Side-chain swaps in a minibinder against a peptidase A2 domain-containing protein

The target is a peptidase A2 domain-containing protein from Trichonephila inaurata madagascariensis.

Target sequence: MAFLLSKKKKDLIELAEELGLIVEAGFTKPKLKDLIVKSPNYVEEDVKVMFDSIVKDRISTEEKAEKLRREEREYKLEKLRKQAEKNTNTMNNSENVQTPKLIHETFHV

Starting binder sequence: PSLLRLRRRGEGYDPLNDPNFQNRLRMIRELIRRRREKRKARRVLQYLRMRYYRYITPDVRRILRELDEGIREMN

The predicted pose of the binder on its target:
């Protein structure tokens, strides 16, 4: 029962729905917990396993979404970097003075 | 705890006569027909196996296997 206390309301909603309970808009977390505990044939051990799976799947989905978002940002930045590199190389070729210029521009130490 | 409660309801308890069990089967069948929410369907099926495993008759086992096959074919 303590396992129902802490987490996101959406996880409790999902659990209640998978238990076949009717969830109404506006139910609070305490109301959802009470609904679940009083459900027909409630068995704490079995409900806990189901709830842990719901939470695990949500966290996994959130991690995949974050990874995809990160990869999309990295792709976008890599594309911009390659465009900037191409523009810089074009300017450097036009100047015809390449070999010592990097040292002069960046100073030593 | 709930196993004792189920035994006291009758010596010949059969999940197929339990409306809560039947409602869960209906839920899984609906999810399979929609071909959406495969993880949800799998969770509900696993819940049924864990909750009722000591009362599984050959008929119940066949039904749960058929549902498992249907879930595997979801996207």
């Amino acid at each position: 029962m303590a396992f129902l206390l802490s987490k996101k309301k959406k996880d409790l909603i999902e659990l209640a729905e998978e238990l076949g309970l009717i969830v109404e808009a506006g139910f609070t977390k305490p109301k959802l917990k009470d609904l679940i505990v009083k459900s027909p044939n409630y068995v704490e051990e079995d409900v806990k396993v189901m709830f842990d799976s719901i939470v695990k799947d949500r966290i996994s989905t959130e991690e995949k979404a974050e990874k995809l978002r990160r990869e999309e940002r990295e792709y976008k930045l890599e594309k911009l970097r390659k465009q900037a590199e191409k523009n810089t190389n074009t300017m450097n070729n036009s100047e015809n003075v390449q070999t010592p210029k990097l040292i002069h521009e960046t100073f030593h130490v | 705890p709930s196993l004792l409660r189920l035994r006291r309801r009758g010596e010949g308890y059969d999940p197929l006569n339990d409306p809560n069990f039947q409602n869960r089967l209906r839920m899984i069948r609906e999810l399979i027909r929609r071909r959406r929410e495969k993880r949800k369907a799998r969770r509900v099926l696993q819940y049924l196996r864990m909750r009722y495993y000591r009362y599984i008759t050959p008929d119940v086992r066949r039904i749960l296997r058929e549902l498992d096959e249907g879930i595997r074919e979801m996207n």

All structures and binding effects described here are predicted by computation, and none has been measured in the laboratory.

The K40D variant is built from the starting binder and is predicted to bind far more weakly. The binder's K40, on its third helix, forms a salt bridge with the target's E17 and packs against its E18. With aspartate, no reliable complex emerges, probably because a negative charge now faces the glutamates that the lysine attracted.

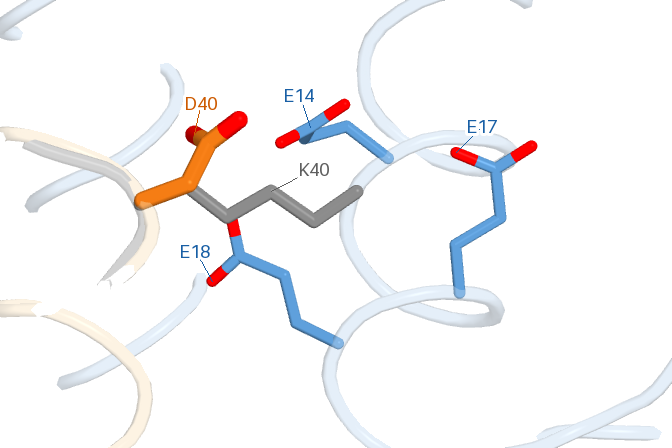
K40D laid onto the earlier pose near target E14, E17 and E18, with the old side chain gray, the new one orange and target residues blue. Dashes in these pictures mark polar contacts in a single prediction; the description keeps to bonds found in a majority of the models.

Variant R51L behaves as a weaker binder in the prediction. R51, further along the same helix, hydrogen-bonds to the backbone of target N41 and rests against target V43. Leucine offers a nonpolar surface but no side-chain hydrogen bond, which may be why the model cannot place this design with confidence.

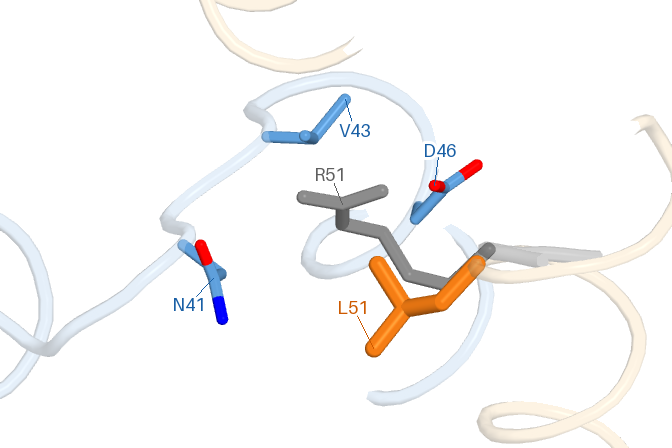
R51L laid onto the earlier pose near target N41, V43 and D46.

After D18I, the predicted affinity is much lower. D18 lies in a binder loop and makes no steady contact with the target in the starting design, yet the isoleucine variant has no dependable binding mode. The contacts do not explain this loss.

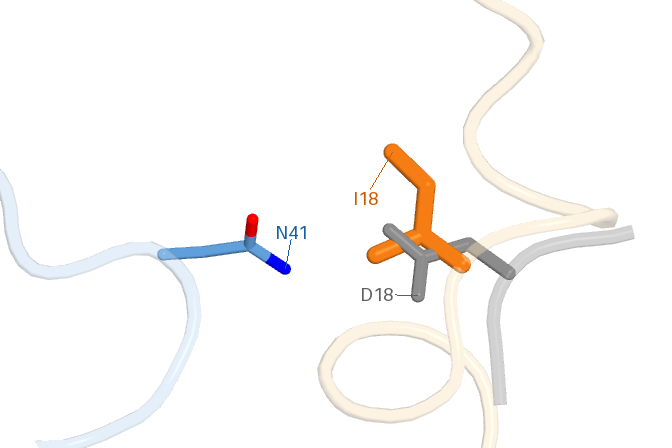
D18I laid onto the earlier pose near target N41.

In the K40E variant, the binder's modelled hold on the target is far weaker. The lysine's salt bridge to target E17 is given up, and the docking becomes uncertain. Glutamate reaches further than aspartate but fares similarly, suggesting that the trouble lies in charge more than length.

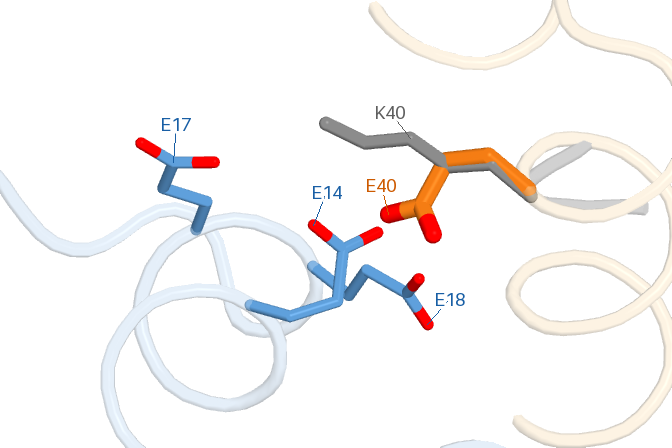
K40E laid onto the earlier pose near target E14, E17 and E18.

Predicted binding under P1N+V44I is improved, and this design becomes the current lead. At the binder's N-terminus, neither proline nor asparagine steadily touches the target. On the third helix, I44 packs against target E18 as V44 did. Its extra carbon may fill that space more snugly, but the swaps come together, so neither can be credited alone.

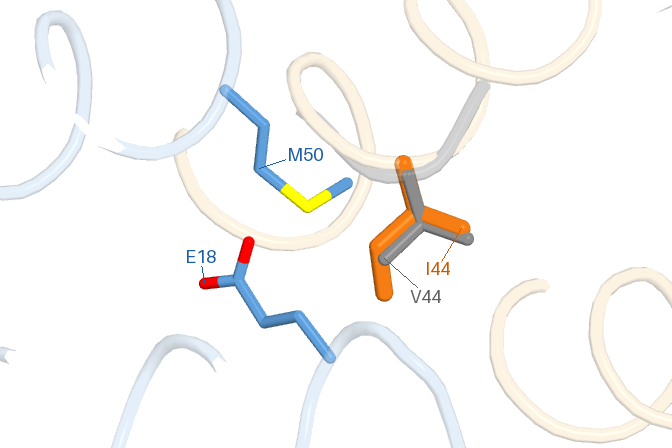
V44I beside target E18 and M50.

The M50Y variant, built from the current lead, is expected to be a much weaker binder. The binder's M50 lies on the third helix against target V49, and with tyrosine the model settles on no trustworthy arrangement. A flexible methionine can mould itself to a neighbouring surface, whereas a broad, rigid ring may not fit.

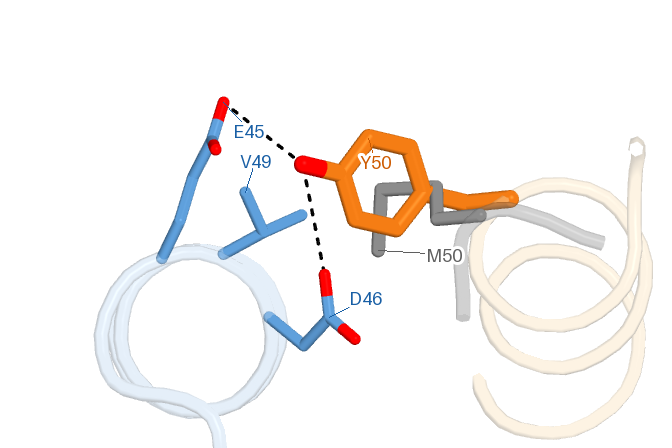
M50Y beside target E45, D46 and V49.

Variant R43T is modelled as a severely compromised binder. From the third helix, R43 forms salt bridges with the target's E14, E18 and D57 while packing against its S53 and I54. Threonine is short and neutral, so it presumably can neither span these residues nor offset their negative charge, and the complex is no longer well defined.

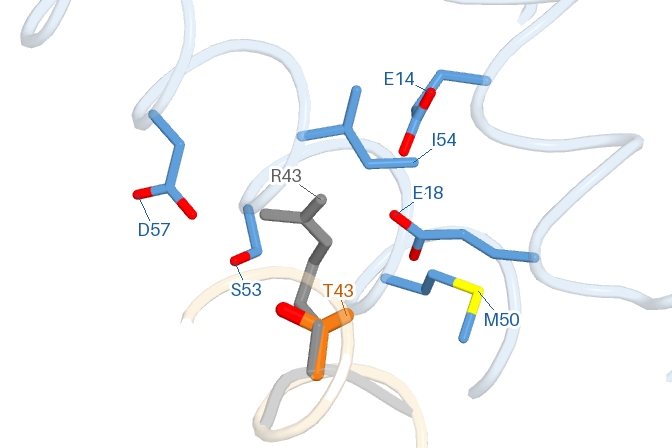
R43T laid onto the earlier pose near target E14, E18, I54 and D57.

After L4R, the computed affinity is about the same, and the current lead stays. Neither leucine nor arginine at this position in the binder's first helix makes lasting contact with the target. Added positive charge seems to bring little when it has no partner within reach.

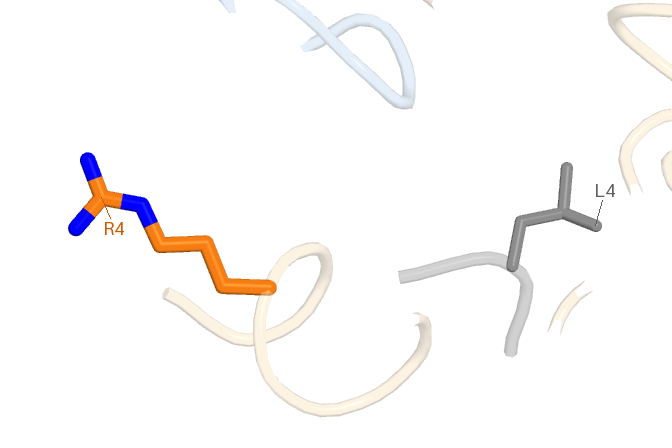
L4R with the old binder laid onto the new pose and no target residue close enough to draw.

In the R8K+K40M variant, the predicted hold on the target is much weaker. R8, in the binder's first helix, has no regular target partner, while K40 in the current lead pairs with target E14 and packs against E18. The variant cannot be docked convincingly. Methionine keeps a long side chain but drops the charge, a plausible cause, although R8K may also contribute.

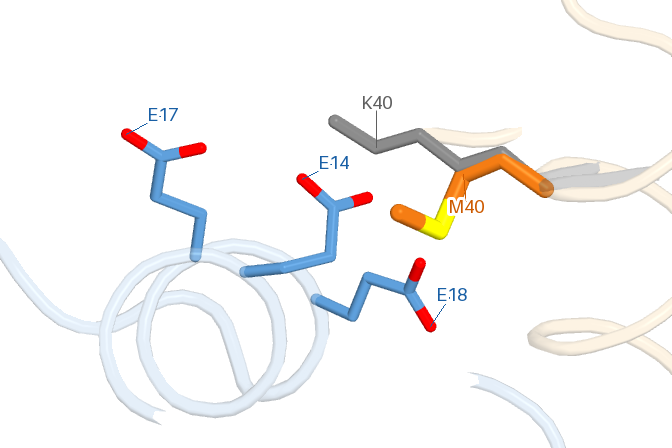
K40M laid onto the earlier pose near target E14, E17 and E18.

Binding under K40E, now made in the current lead, is predicted to be heavily impaired. The salt bridge at stake this time is with target E14, and again no reliable complex forms in the model. Whichever glutamate the lysine pairs with, this patch appears to repel an acidic replacement.

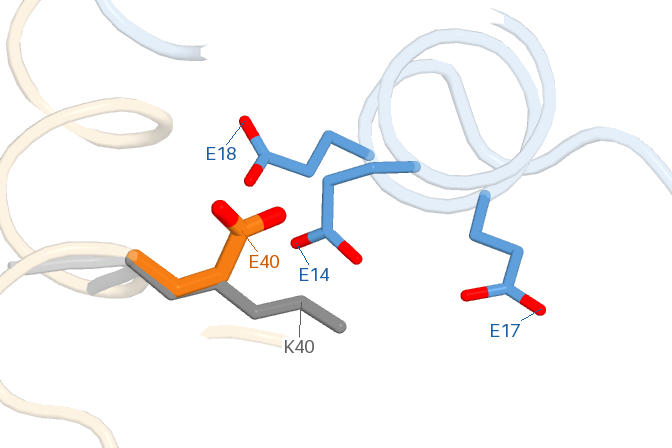
K40E laid onto the current lead's pose near target E14, E17 and E18.

The R43H variant of the current lead is computed to bind far more weakly. The arginine's network with target E14, E18 and D57 gives way to an uncertain placement. Histidine can hydrogen-bond, but it is shorter and mostly uncharged at neutral pH. Together with threonine, it suggests that this position needs reach and a positive charge.

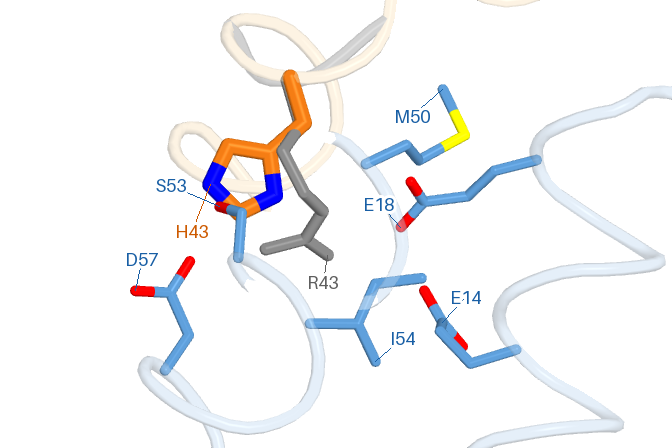
R43H laid onto the earlier pose near target E14, E18, I54 and D57.

Variant Y53R behaves as a greatly improved binder in the prediction and becomes the current lead. Y53, in the loop just after the binder's third helix, has no steady target contact, whereas R53 forms a salt bridge with target D46. Unlike the arginine tried at position 4, this one finds an acidic partner, which likely accounts for the gain.

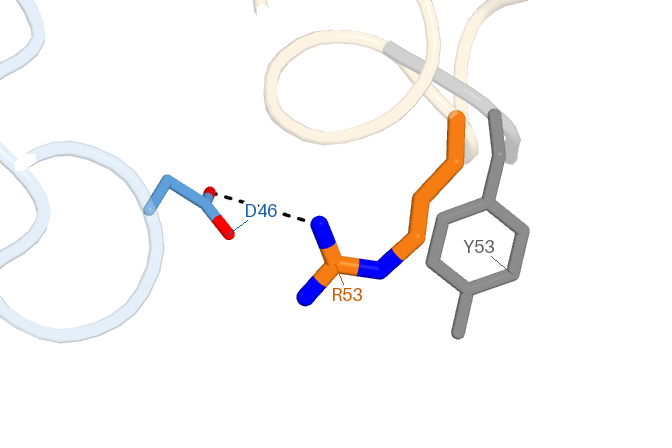
Y53R beside target D46.

After R51Q, the expected affinity is far lower. In the current lead, R51 hydrogen-bonds to target N41, including its backbone, and packs against N41 and V43. Glutamine only grazes target N41 and D46, and new packing between binder M27 and target G20 does not compensate. Since both leucine and polar glutamine fall short, arginine's length and charged tip probably matter here.

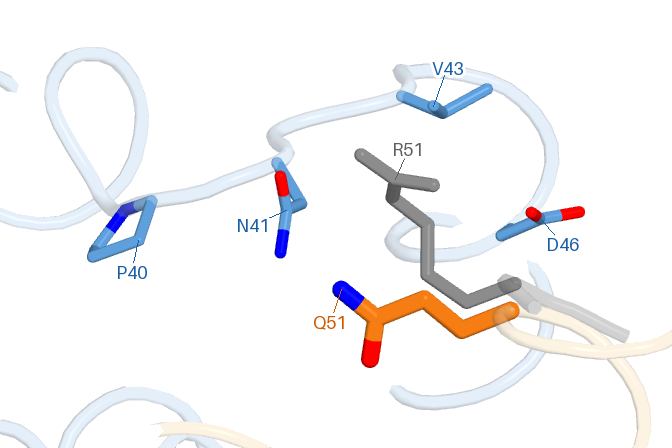
R51Q beside target P40, N41, V43 and D46.

In the K40H+Y47L variant, the modelled hold is far weaker, with no well-defined complex. K40H removes the lysine that pairs with target E14. Y47L removes a third-helix ring that lies against target L19, D46 and M50, leaving a smaller side chain to cover that partly nonpolar surface. Either loss could be responsible, and this design does not separate them.

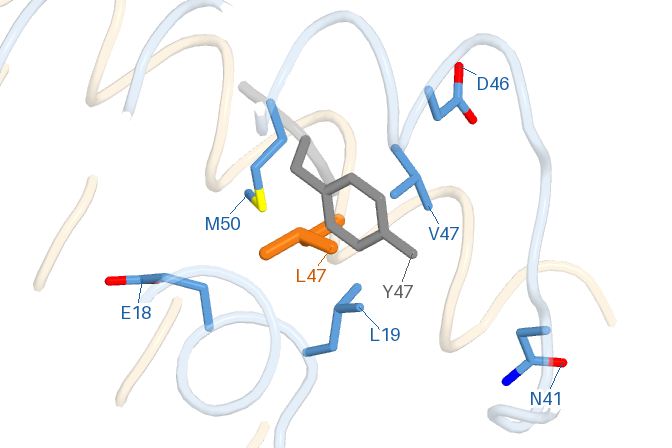
Y47L beside target L19, D46, V47 and M50.

Predicted binding under R5F is essentially preserved, and the current lead is kept. Neither side chain at this first-helix position steadily meets the target. Trading a charge for an aromatic ring apparently matters little away from the interface.

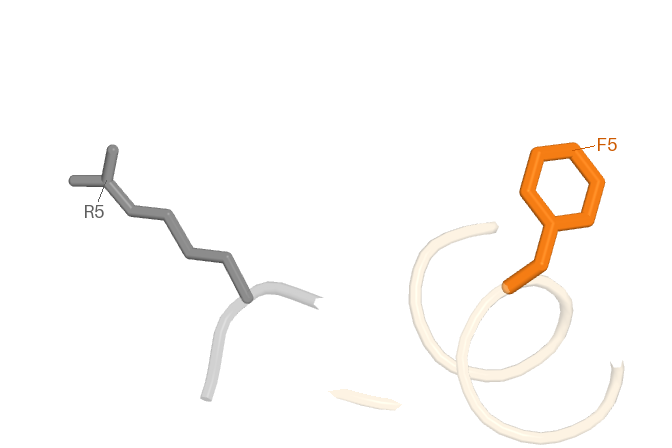
R5F with the old binder laid onto the new pose and no target residue close enough to draw.

The R24Q variant is predicted to be the stronger binder and takes over as the current lead. R24, on the binder's second helix, hydrogen-bonds to the backbone of target E18 and L19 and packs against L19. Glutamine keeps the E18 bond and the packing but loses the L19 bond. Meanwhile, binder N23 gains a hydrogen bond to the backbone of target G20, and binder Y47 gains packing against target V47. Backbone partners need no charge, and the shorter side chain may let the surrounding surfaces settle closer.

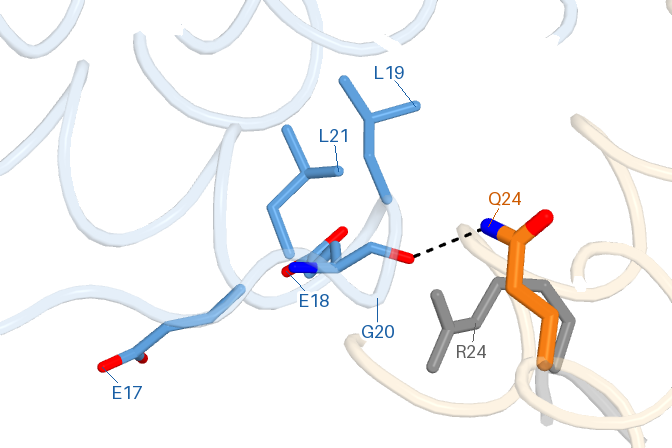
R24Q beside target E18, L19 and G20.

Variant N20Y is modelled as roughly equivalent to the current lead and is not carried forward. N20, on the binder's second helix, rests against target P40. Tyrosine instead hydrogen-bonds to the backbone of target L19 and packs against L19 and N41. Binder R39 gains packing on target D57, and binder Y47 a hydrogen bond to the N41 backbone. However, binder D18 and N23 lose their hydrogen bonds to target N41 and G20, and binder Q24 no longer packs on L19. The gains and losses appear to cancel.

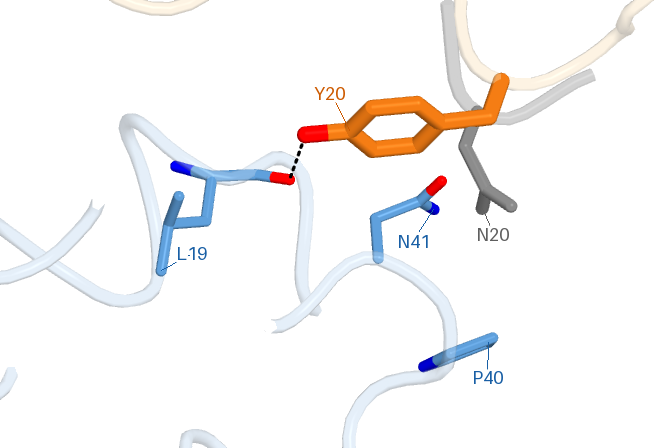
N20Y beside target L19, P40 and N41.

The best design overall carries P1N+R24Q+V44I+Y53R. It is predicted to bind far better than the starting binder, and its interface is modelled with confidence.

Final binder sequence: NSLLRLRRRGEGYDPLNDPNFQNQLRMIRELIRRRREKRKARRILQYLRMRYRRYITPDVRRILRELDEGIREMN

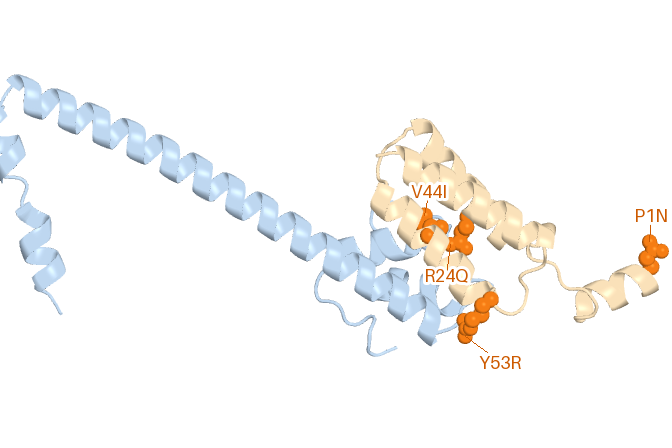
The final complex, with the target pale blue, the binder pale orange and side chains that differ from the start as orange spheres.

Against this target, the predictions favor long, positively charged side chains placed where they can reach acidic residues. Binder K40 pairs with target E14, R43 with E18 and D57, and R53 with D46. Arginine is also preferred at binder position 51, against target N41 and V43. Among these charges, the favored design packs the binder's I44 against target E18, its Y47 against target L19, V47 and M50, and its flexible M50 against target D46 and V49, although the contributions of I44 and Y47 are not isolated. Where the second helix meets the target's backbone, neutral hydrogen-bonding side chains serve well, with glutamine preferred over arginine at binder position 24.

The predictions disfavor acids at binder position 40, shorter neutral residues at 43 and 51, and tyrosine at 50. They also disfavor isoleucine in place of binder D18, which hydrogen-bonds to target N41 in the final design. Swaps at binder positions 4 and 5 make little predicted difference, so the favored changes are those that give a side chain a specific partner on the target without displacing the contacts around it.